Client: Which surface of the target, a ParB-like nuclease family protein from Bacillaceae, does this nanobody cover?
The target sequence is: MKTLDDIILNRLRQSPPKDCSVVPGSTPVIAFGKFRSAKVATISLNPSYHEFDIVKGERRFHTLESLGITKYEEINETHKNLVLDYCERYFERPGIVYSDWFDRIADFLKKSTGYDYYDGTACHLDLSQWATLDVWGKLSSNQKKALISSSDLELLGEIIKNGQIHTLFLNGKTTSKEIFKYLNIKPQKILLRPTTKAEKTKYKVEGYVAQTDRILEMKIGRTINLIGWNTYLKYAGKDTIEILSQWVGQEIQIFKSQK
The starting nanobody is: QVQLVESGGGLVQPGGRLRLSCAASGFTDNDIFSQWYRQSPGTERELVAAIDSDGTDIDYGDSVKGRFTISRDNAKTTVYLEMNSLKPEDTATYYCSAVHGYILYWGRGTQVTVSS

Backbone model:
């Protein structure tokens, strides 16, 4: 029986798919934060290529170069431990976090649920562990299929199965729709605010809710909650943030009461 | 204490009609965004109709558009769903919901069965 650490090592040894715009020499981003003990996770499509920028002389994640190797099959237990150290301590390294993206979501999660990346009760995961130079929206269908490989989905499922995550959060309409599609999950849509003439806006606020006991073919052994919304939080106004935060809090309480 | 109470469900033949009511109590004002959802066993809950607080912004699910009508009577704090040309696929539990003060509320539901 393989341990989660054995599965991670095997995943790290796999070369990226060819011609998919993968950041050269990057290692797969296993997780952002304390994925073994986190209670919730945000989930997105793939890591930003900015996660492989050098920030004030430091790396956010290891590369083949920073590990002193040239091929993925050379990754051993020592390399795995170095990669995981950076993944697990992502939110513990001052000035390294890609805070432009994470801080808005962290504020929202803290307000709505009390969970936080920075205290280790929340982490971040992706469907594909490969960062790409082209943004996800510019990738072809074939590139996306290759980047969300069976190995990527197996690792995602094993992290959830072996951890304590009870809820996955999906930020934004496009991200939510694509993740539900790739996981073959049909969510319930909840309309929280209509488009109104009084506000002279065309933007409604919707929530998405689903529950699953599996990641595709992999049984998790418990029910996992999925909560998404149509508004990308970076661009959401105060009123939108308030209604989403109240609703997310309600959905968490509803899910917990069903145990 | 806020309550949403649905009524008007029942058994009806295909092509028939029903009127559902959702009586609301316990709200501090009429700034209420009201909705009807439905759910059949083994399916996800889906939006049927929605109406804003003054009745000017109305939305319908694609499967009921042209057959169902949502309306409101703010003096009675009640929202209605007129269901015409009913089909067997309209069989479901119908739930009233409301958003007020950033809080989403649900009723307990009323059963609609369309069967010959």
């Amino acid at each position: 029986m393989k341990t989660l650490d054995d599965i991670i090592l095997n995943r790290l040894r796999q070369s990226p798919p060819k011609d998919c715009s993968v950041v050269p020499g990057s290692t797969p981003v296993i997780a952002f934060g304390k994925f073994r003990s986190a209670k919730v996770a945000t989930i997105s499509l793939n890591p930003s290529y900015h996660e492989f920028d050098i920030v004030k002389g430091e790396r956010r994640f290891h590369t083949l170069e920073s590990l002193g190797i040239t091929k993925y099959e050379e990754i051993n237990e020592t390399h795995k431990n170095l990669v995981l150290d950076y993944c697990e301590r992502y939110f513990e390294r001052p000035g390294i976090v890609y805070s432009d993206w994470f801080d808005r979501i962290a504020d929202f999660l803290k307000k709505s649920t009390g969970y936080d990346y920075y205290d280790g009760t929340a982490c971040h995961l992706d469907l594909s562990q490969w960062a790409t130079l082209d943004v996800w929206g510019k990738l072809s269908s074939n590139q996306k299929k290759a980047l969300i490989s069976s190995s990527d989905l197996e690792l995602l499922g094993e992290i959830i199965k072996n951890g304590q995550i009870h809820t996955l959060f999906l930020n934004g309409k496009t991200t939510s729709k694509e993740i539900f599609k790739y996981l073959n999950i049909k969510p319930q849509k909840i309309l929280l605010r209509p488009t109104t003439k009084a506000e002279k806006t065309k933007y409604k606020v919707e929530g998405y809710v689903a529950q699953t006991d599996r990641i595709l073919e992999m049984k998790i052994g418990r029910t996992i909650n999925l909560i998404g919304w149509n508004t990308y939080l970076k661009y959401a106004g105060k009123d939108t943030i308030e209604i989403l935060s109240q609703w997310v809090g309600q959905e968490i309480q509803i899910f917990k009461s069903q145990k | 204490q806020v309550q949403l109470v649905e009524s008007g469900g029942g058994l009806v033949q295909p092509g028939g009609r029903l009127r559902l009511s959702c009586a609301a109590s316990g709200f501090t004002d009429n700034d209420i965004f009201s909705q009807w959802y439905r759910q059949s066993p083994g399916t996800e809950r889906e939006l049927v109709a929605a109406i804003d607080s003054d009745g000017t912004d109305i939305d319908y699910g694609d499967s009921v558009k042209g057959r169902f009508t949502i309306s409101r009577d703010n003096a009675k704090t009640t929202v209605y769903l007129e269901m015409n040309s009913l089909k067997p696929e309209d069989t479901a539990t119908y739930y009233c919901s409301a958003v007020h003060g950033y809080i989403l509320y649900w009723g307990r539901g009323t059963q609609v069965t369309v069967s010959s």

Consultant: It covers a strand around target residues Ile190 to Arg193, the loops on either side, and a helix running from Asp239 to Gln250. Numbering is sequential along each chain, with no antibody scheme. All structures and binding verdicts here are computed, and none has been checked by experiment.

Client: What does Y102N do in CDR3?

Consultant: This candidate is predicted to bind more weakly than the start. The binder's Tyr102 lies against Asp239, Glu242 and Ile243 on the target helix and hydrogen-bonds to Asp239. Asparagine yields no reliable pose, perhaps because it covers too little of that surface.

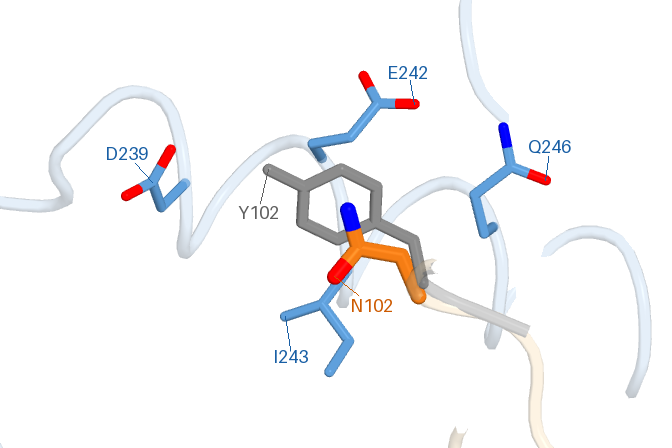
Y102N beside target Asp239, Glu242 and Ile243, with the old side chain gray, the new one orange and target residues blue. Throughout, dashed lines are the polar contacts of just the one model drawn; the description keeps to bonds found in a majority of the models.

Client: And F33M, in CDR1?

Consultant: Predicted binding is far weaker. The binder's Phe33 rests on the target stretch from Leu191 to Pro194. Methionine is also hydrophobic, but its placement is uncertain, suggesting that a flexible chain cannot replace the flat ring.

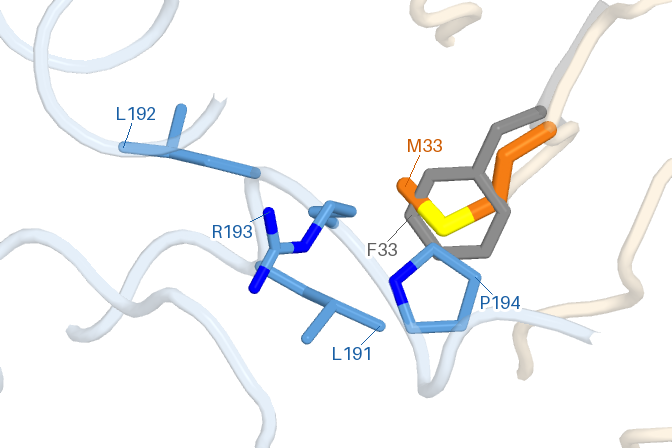
F33M with target Leu191, Leu192, Arg193 and Pro194.

Client: What about F33S?

Consultant: It is predicted to bind much more weakly, with no dependable pose. Small, polar serine probably leaves the target's Leu191, Leu192 and Pro194 without their nonpolar cover.

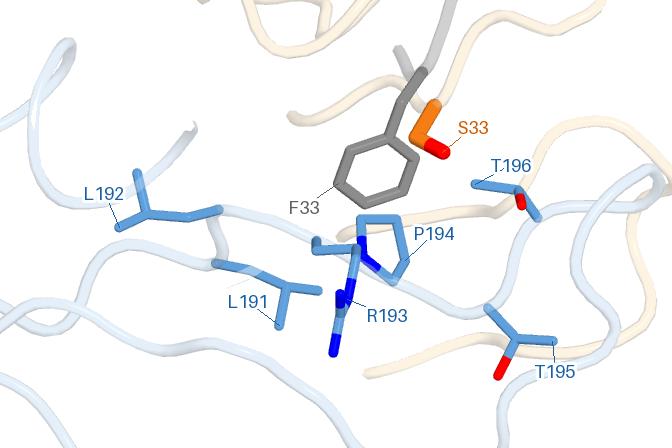
F33S near the target stretch from Leu191 to Thr196.

Client: How does L104E fare in CDR3?

Consultant: The candidate is expected to bind more weakly. The binder's Leu104 hydrogen-bonds through its backbone to target Gln250. Glutamate could keep that bond in principle, yet the complex becomes uncertain. A charge may be unwelcome near the target's Ile190 and Leu192.

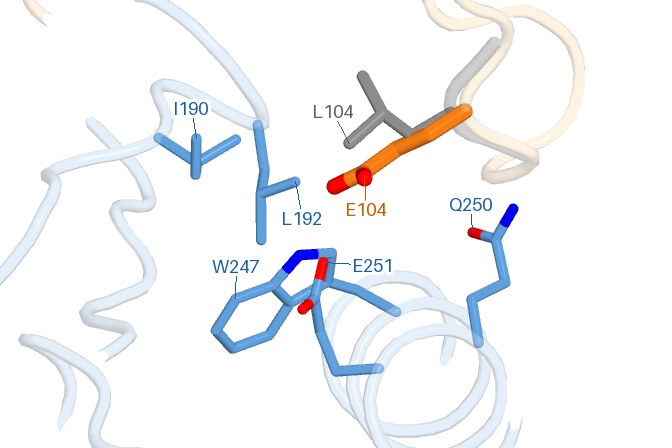
L104E, laid onto the earlier design's pose, near target Leu192, Trp247 and Gln250.

Client: What happens with F33L?

Consultant: The prediction is much weaker binding, and the nanobody has no trustworthy placement. Leucine keeps hydrophobic bulk, so the target's Leu191 to Pro194 stretch seems to need phenylalanine's shape as well.

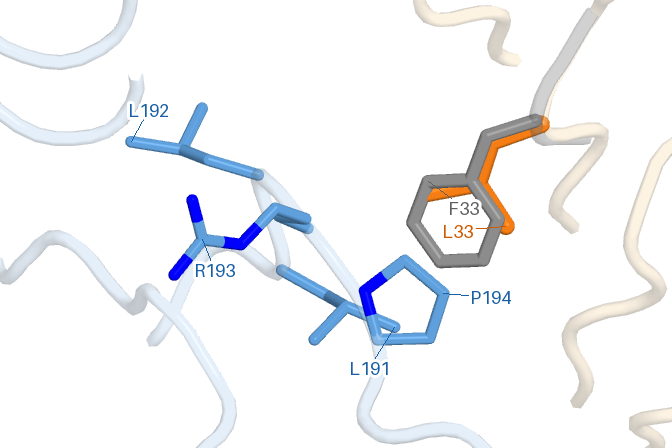
F33L alongside target Leu191, Leu192 and Pro194.

Client: And L104H?

Consultant: It is predicted to bind far more weakly. Without a credible pose, the backbone bond to target Gln250 cannot be assessed. Histidine's polar ring may fit poorly between the target's strand and helix.

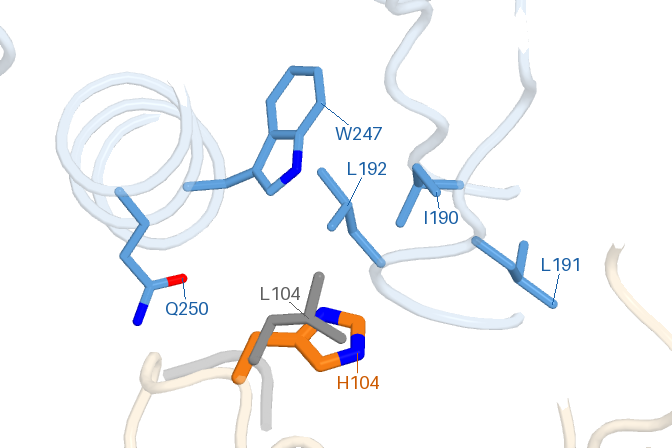
L104H among target Ile190, Leu192, Trp247 and Gln250.

Client: What does Y102D give?

Consultant: Far weaker predicted binding, and no settled pose. Aspartate gives up the ring and would bring negative charge toward the target's Asp239 and Glu242, so repulsion plausibly compounds the lost packing.

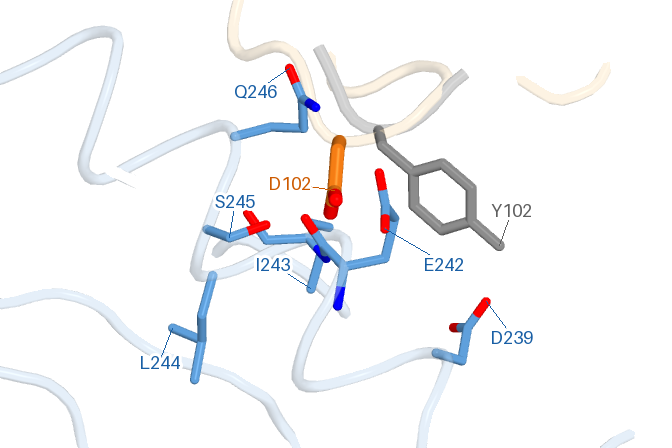
Y102D, laid onto the earlier design's pose, near target Asp239, Glu242 and Ile243.

Client: How about D57N, in CDR2?

Consultant: This candidate is predicted to bind more tightly and becomes the running best. The binder's Asp57 only grazes the target loop from Thr195 to Lys197, whereas asparagine hydrogen-bonds to the Thr195 backbone. The gain could come from that bond or simply from removing the aspartate.

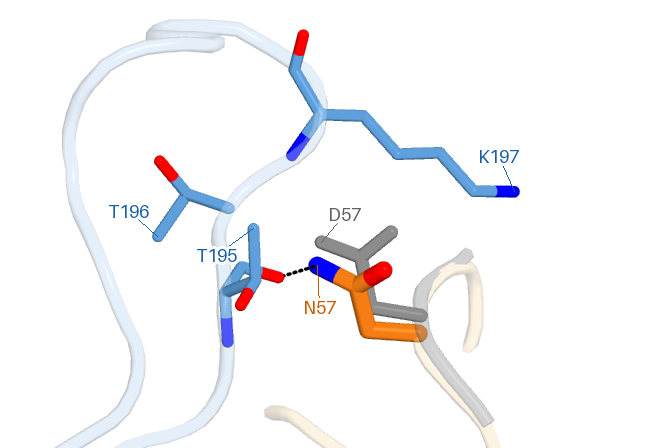
D57N beside target Thr195, Thr196 and Lys197.

Client: What if D52V is added to that?

Consultant: Predicted binding tightens, so the running best now carries both substitutions. Asp52 in the binder's CDR2 has no lasting contact, while valine sits against target Pro194. A nonpolar side chain presumably suits the proline ring better than a charged one.

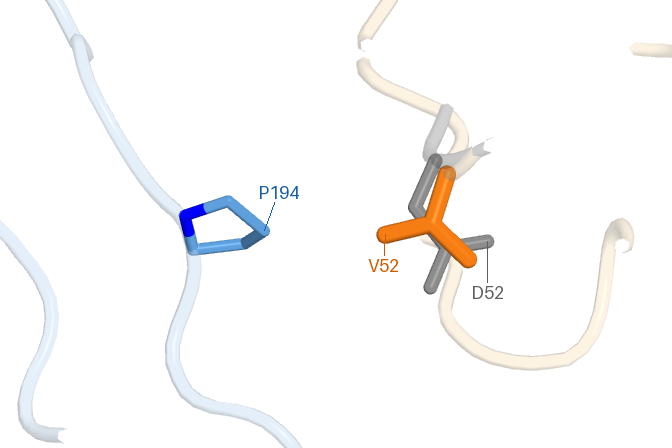
D52V next to target Pro194.

Client: And A50Y on top of those?

Consultant: It is expected to bind more tightly and joins the running best. Ala50 in CDR2 hardly reaches target Leu191, but tyrosine lies against both Leu191 and Pro194. The binder's framework Leu47 also gains contact with Leu191. The ring appears to fill space that alanine leaves empty.

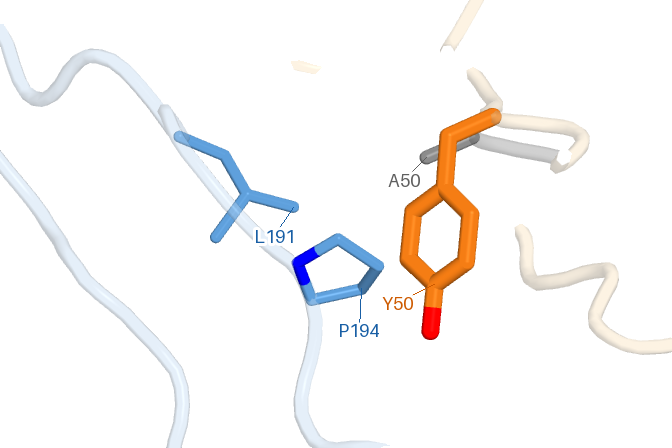
A50Y with target Leu191 and Pro194.

Client: What does Q35Y do in CDR1?

Consultant: It is predicted to bind far more weakly than the running best. The binder's Gln35 hydrogen-bonds to the backbone of target Leu191. Tyrosine keeps that bond, adds another to the Leu192 backbone, and touches Leu191 and Pro194. However, the binder's Phe33 loses contact with Leu191 and Leu192. The new ring seems to crowd out a more valuable one.

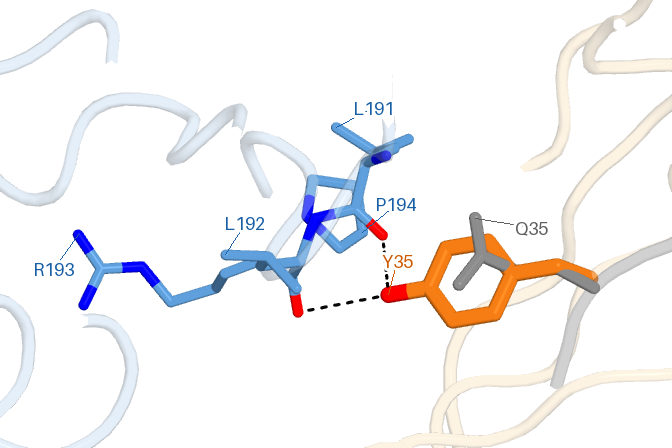
Q35Y against the target stretch from Leu191 to Pro194.

Client: How does L104Q compare?

Consultant: Weaker binding is predicted. In the running best, the binder's Leu104 touches target Leu192 besides bonding to Gln250. Glutamine preserves the backbone bond but loses the Leu192 contact, which suggests that the nonpolar side chain matters in itself.

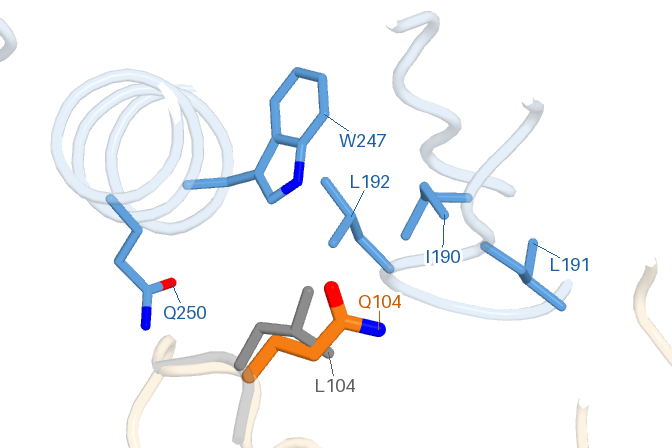
L104Q near target Leu192 and Gln250.

Client: And F33V?

Consultant: This one is modelled to bind much more weakly. The binder's Phe33 spans target Leu191, Leu192 and Pro194, whereas valine reaches only the proline. It is apparently too short to cover the strand.

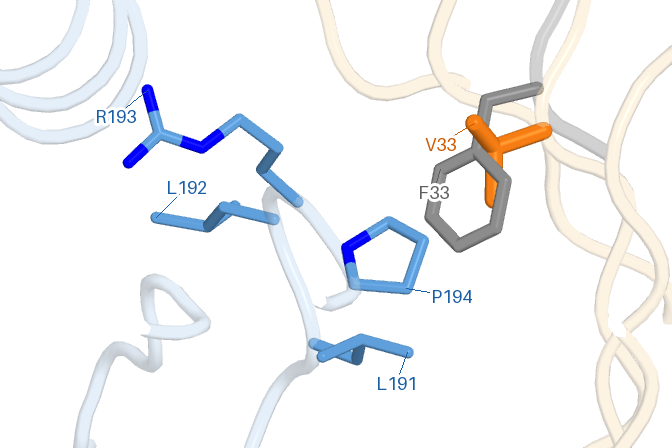
F33V with target Leu191, Leu192 and Pro194.

Client: What comes of Y102F?

Consultant: Predicted binding is essentially unchanged, and the running best keeps tyrosine. Phenylalanine loses the hydrogen bond to target Asp239 but still lies against Asp239, Glu242 and Ile243. The ring therefore seems to matter more than the hydroxyl.

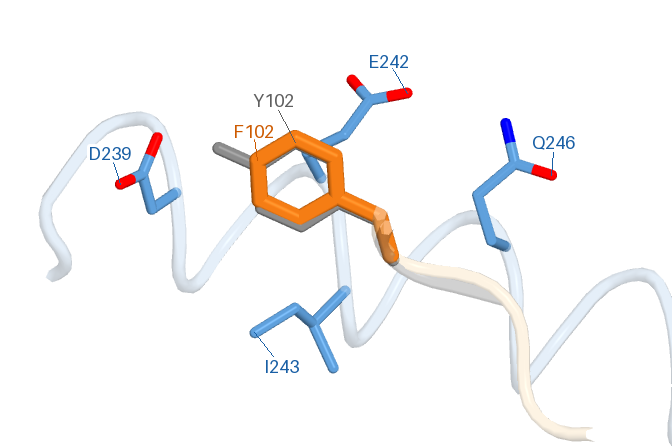
Y102F beside target Asp239, Glu242 and Ile243.

Client: And Y102L?

Consultant: The candidate is predicted to bind more weakly. Leucine retains contact with target Glu242 and Ile243 and picks up Gln246, but loses Asp239 entirely. An aromatic face probably fits this helix better than a branched chain does.

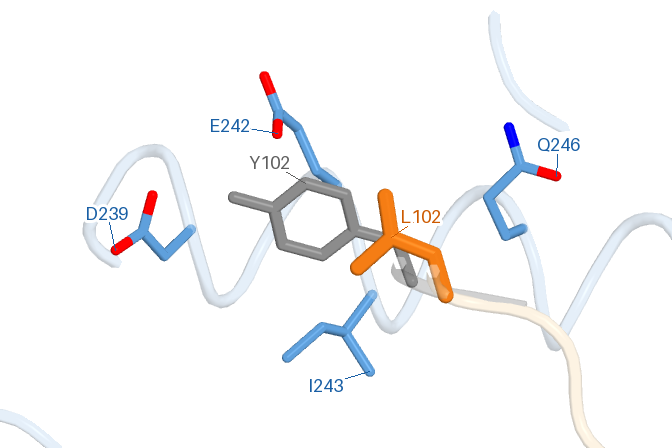
Y102L near target Asp239, Glu242, Ile243 and Gln246.

Client: What about N57G?

Consultant: It is expected to bind about as tightly, so asparagine stays. Glycine drops the bond to the target's Thr195 backbone and makes no persistent contact. The earlier gain may thus owe more to removing aspartate, though the contacts do not explain why.

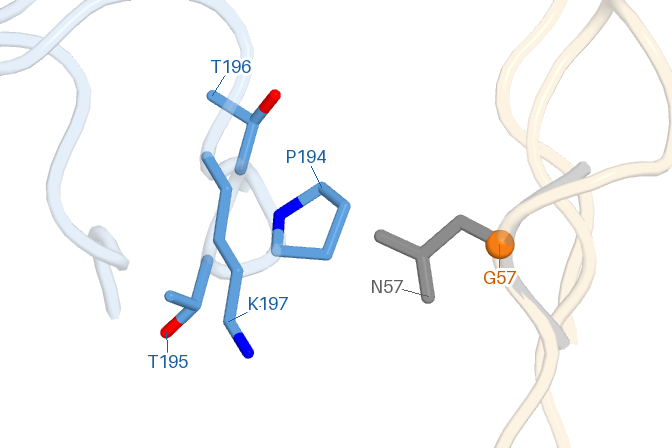
N57G beside the target loop from Pro194 to Lys197.

Client: Which design comes out best overall?

Consultant: The one carrying A50Y+D52V+D57N, all in CDR2. It is predicted to bind far more tightly than the start, with a confidently modelled interface.
Its sequence is: QVQLVESGGGLVQPGGRLRLSCAASGFTDNDIFSQWYRQSPGTERELVAYIVSDGTNIDYGDSVKGRFTISRDNAKTTVYLEMNSLKPEDTATYYCSAVHGYILYWGRGTQVTVSS

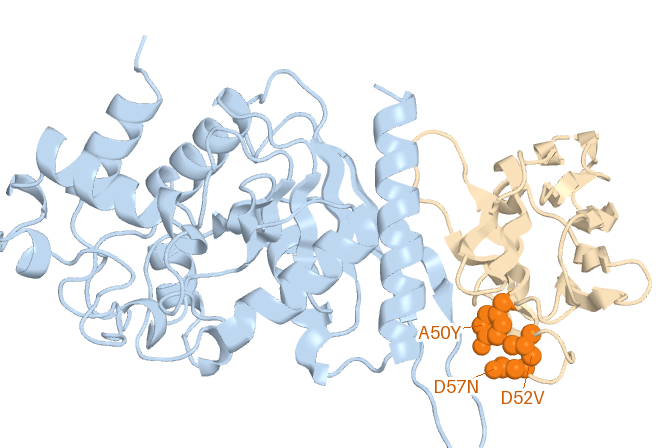
The whole final complex, with the target pale blue, the binder pale orange and side chains that differ from the start as orange spheres.

Client: So what does this target want from a binder?

Consultant: The predictions favor nonpolar cover over target Leu191, Leu192 and Pro194, supplied by the binder's Phe33 and Tyr50, with Leu47 alongside. The binder's Gln35 and Tyr37 hydrogen-bond to the Leu191 backbone, while its Tyr37 and Trp106 cover Ile190, although positions 37, 47 and 106 are untested. Toward the helix, the predictions favor tyrosine or phenylalanine at binder position 102 and leucine at 104.

They also prefer valine to aspartate at binder position 52, although its Pro194 contact is not a steady feature of the final model, and either asparagine or glycine at 57. They argue against nonaromatic replacements at 33 or 102, polar or charged side chains at 104, and a bulky ring at 35 that competes with Phe33.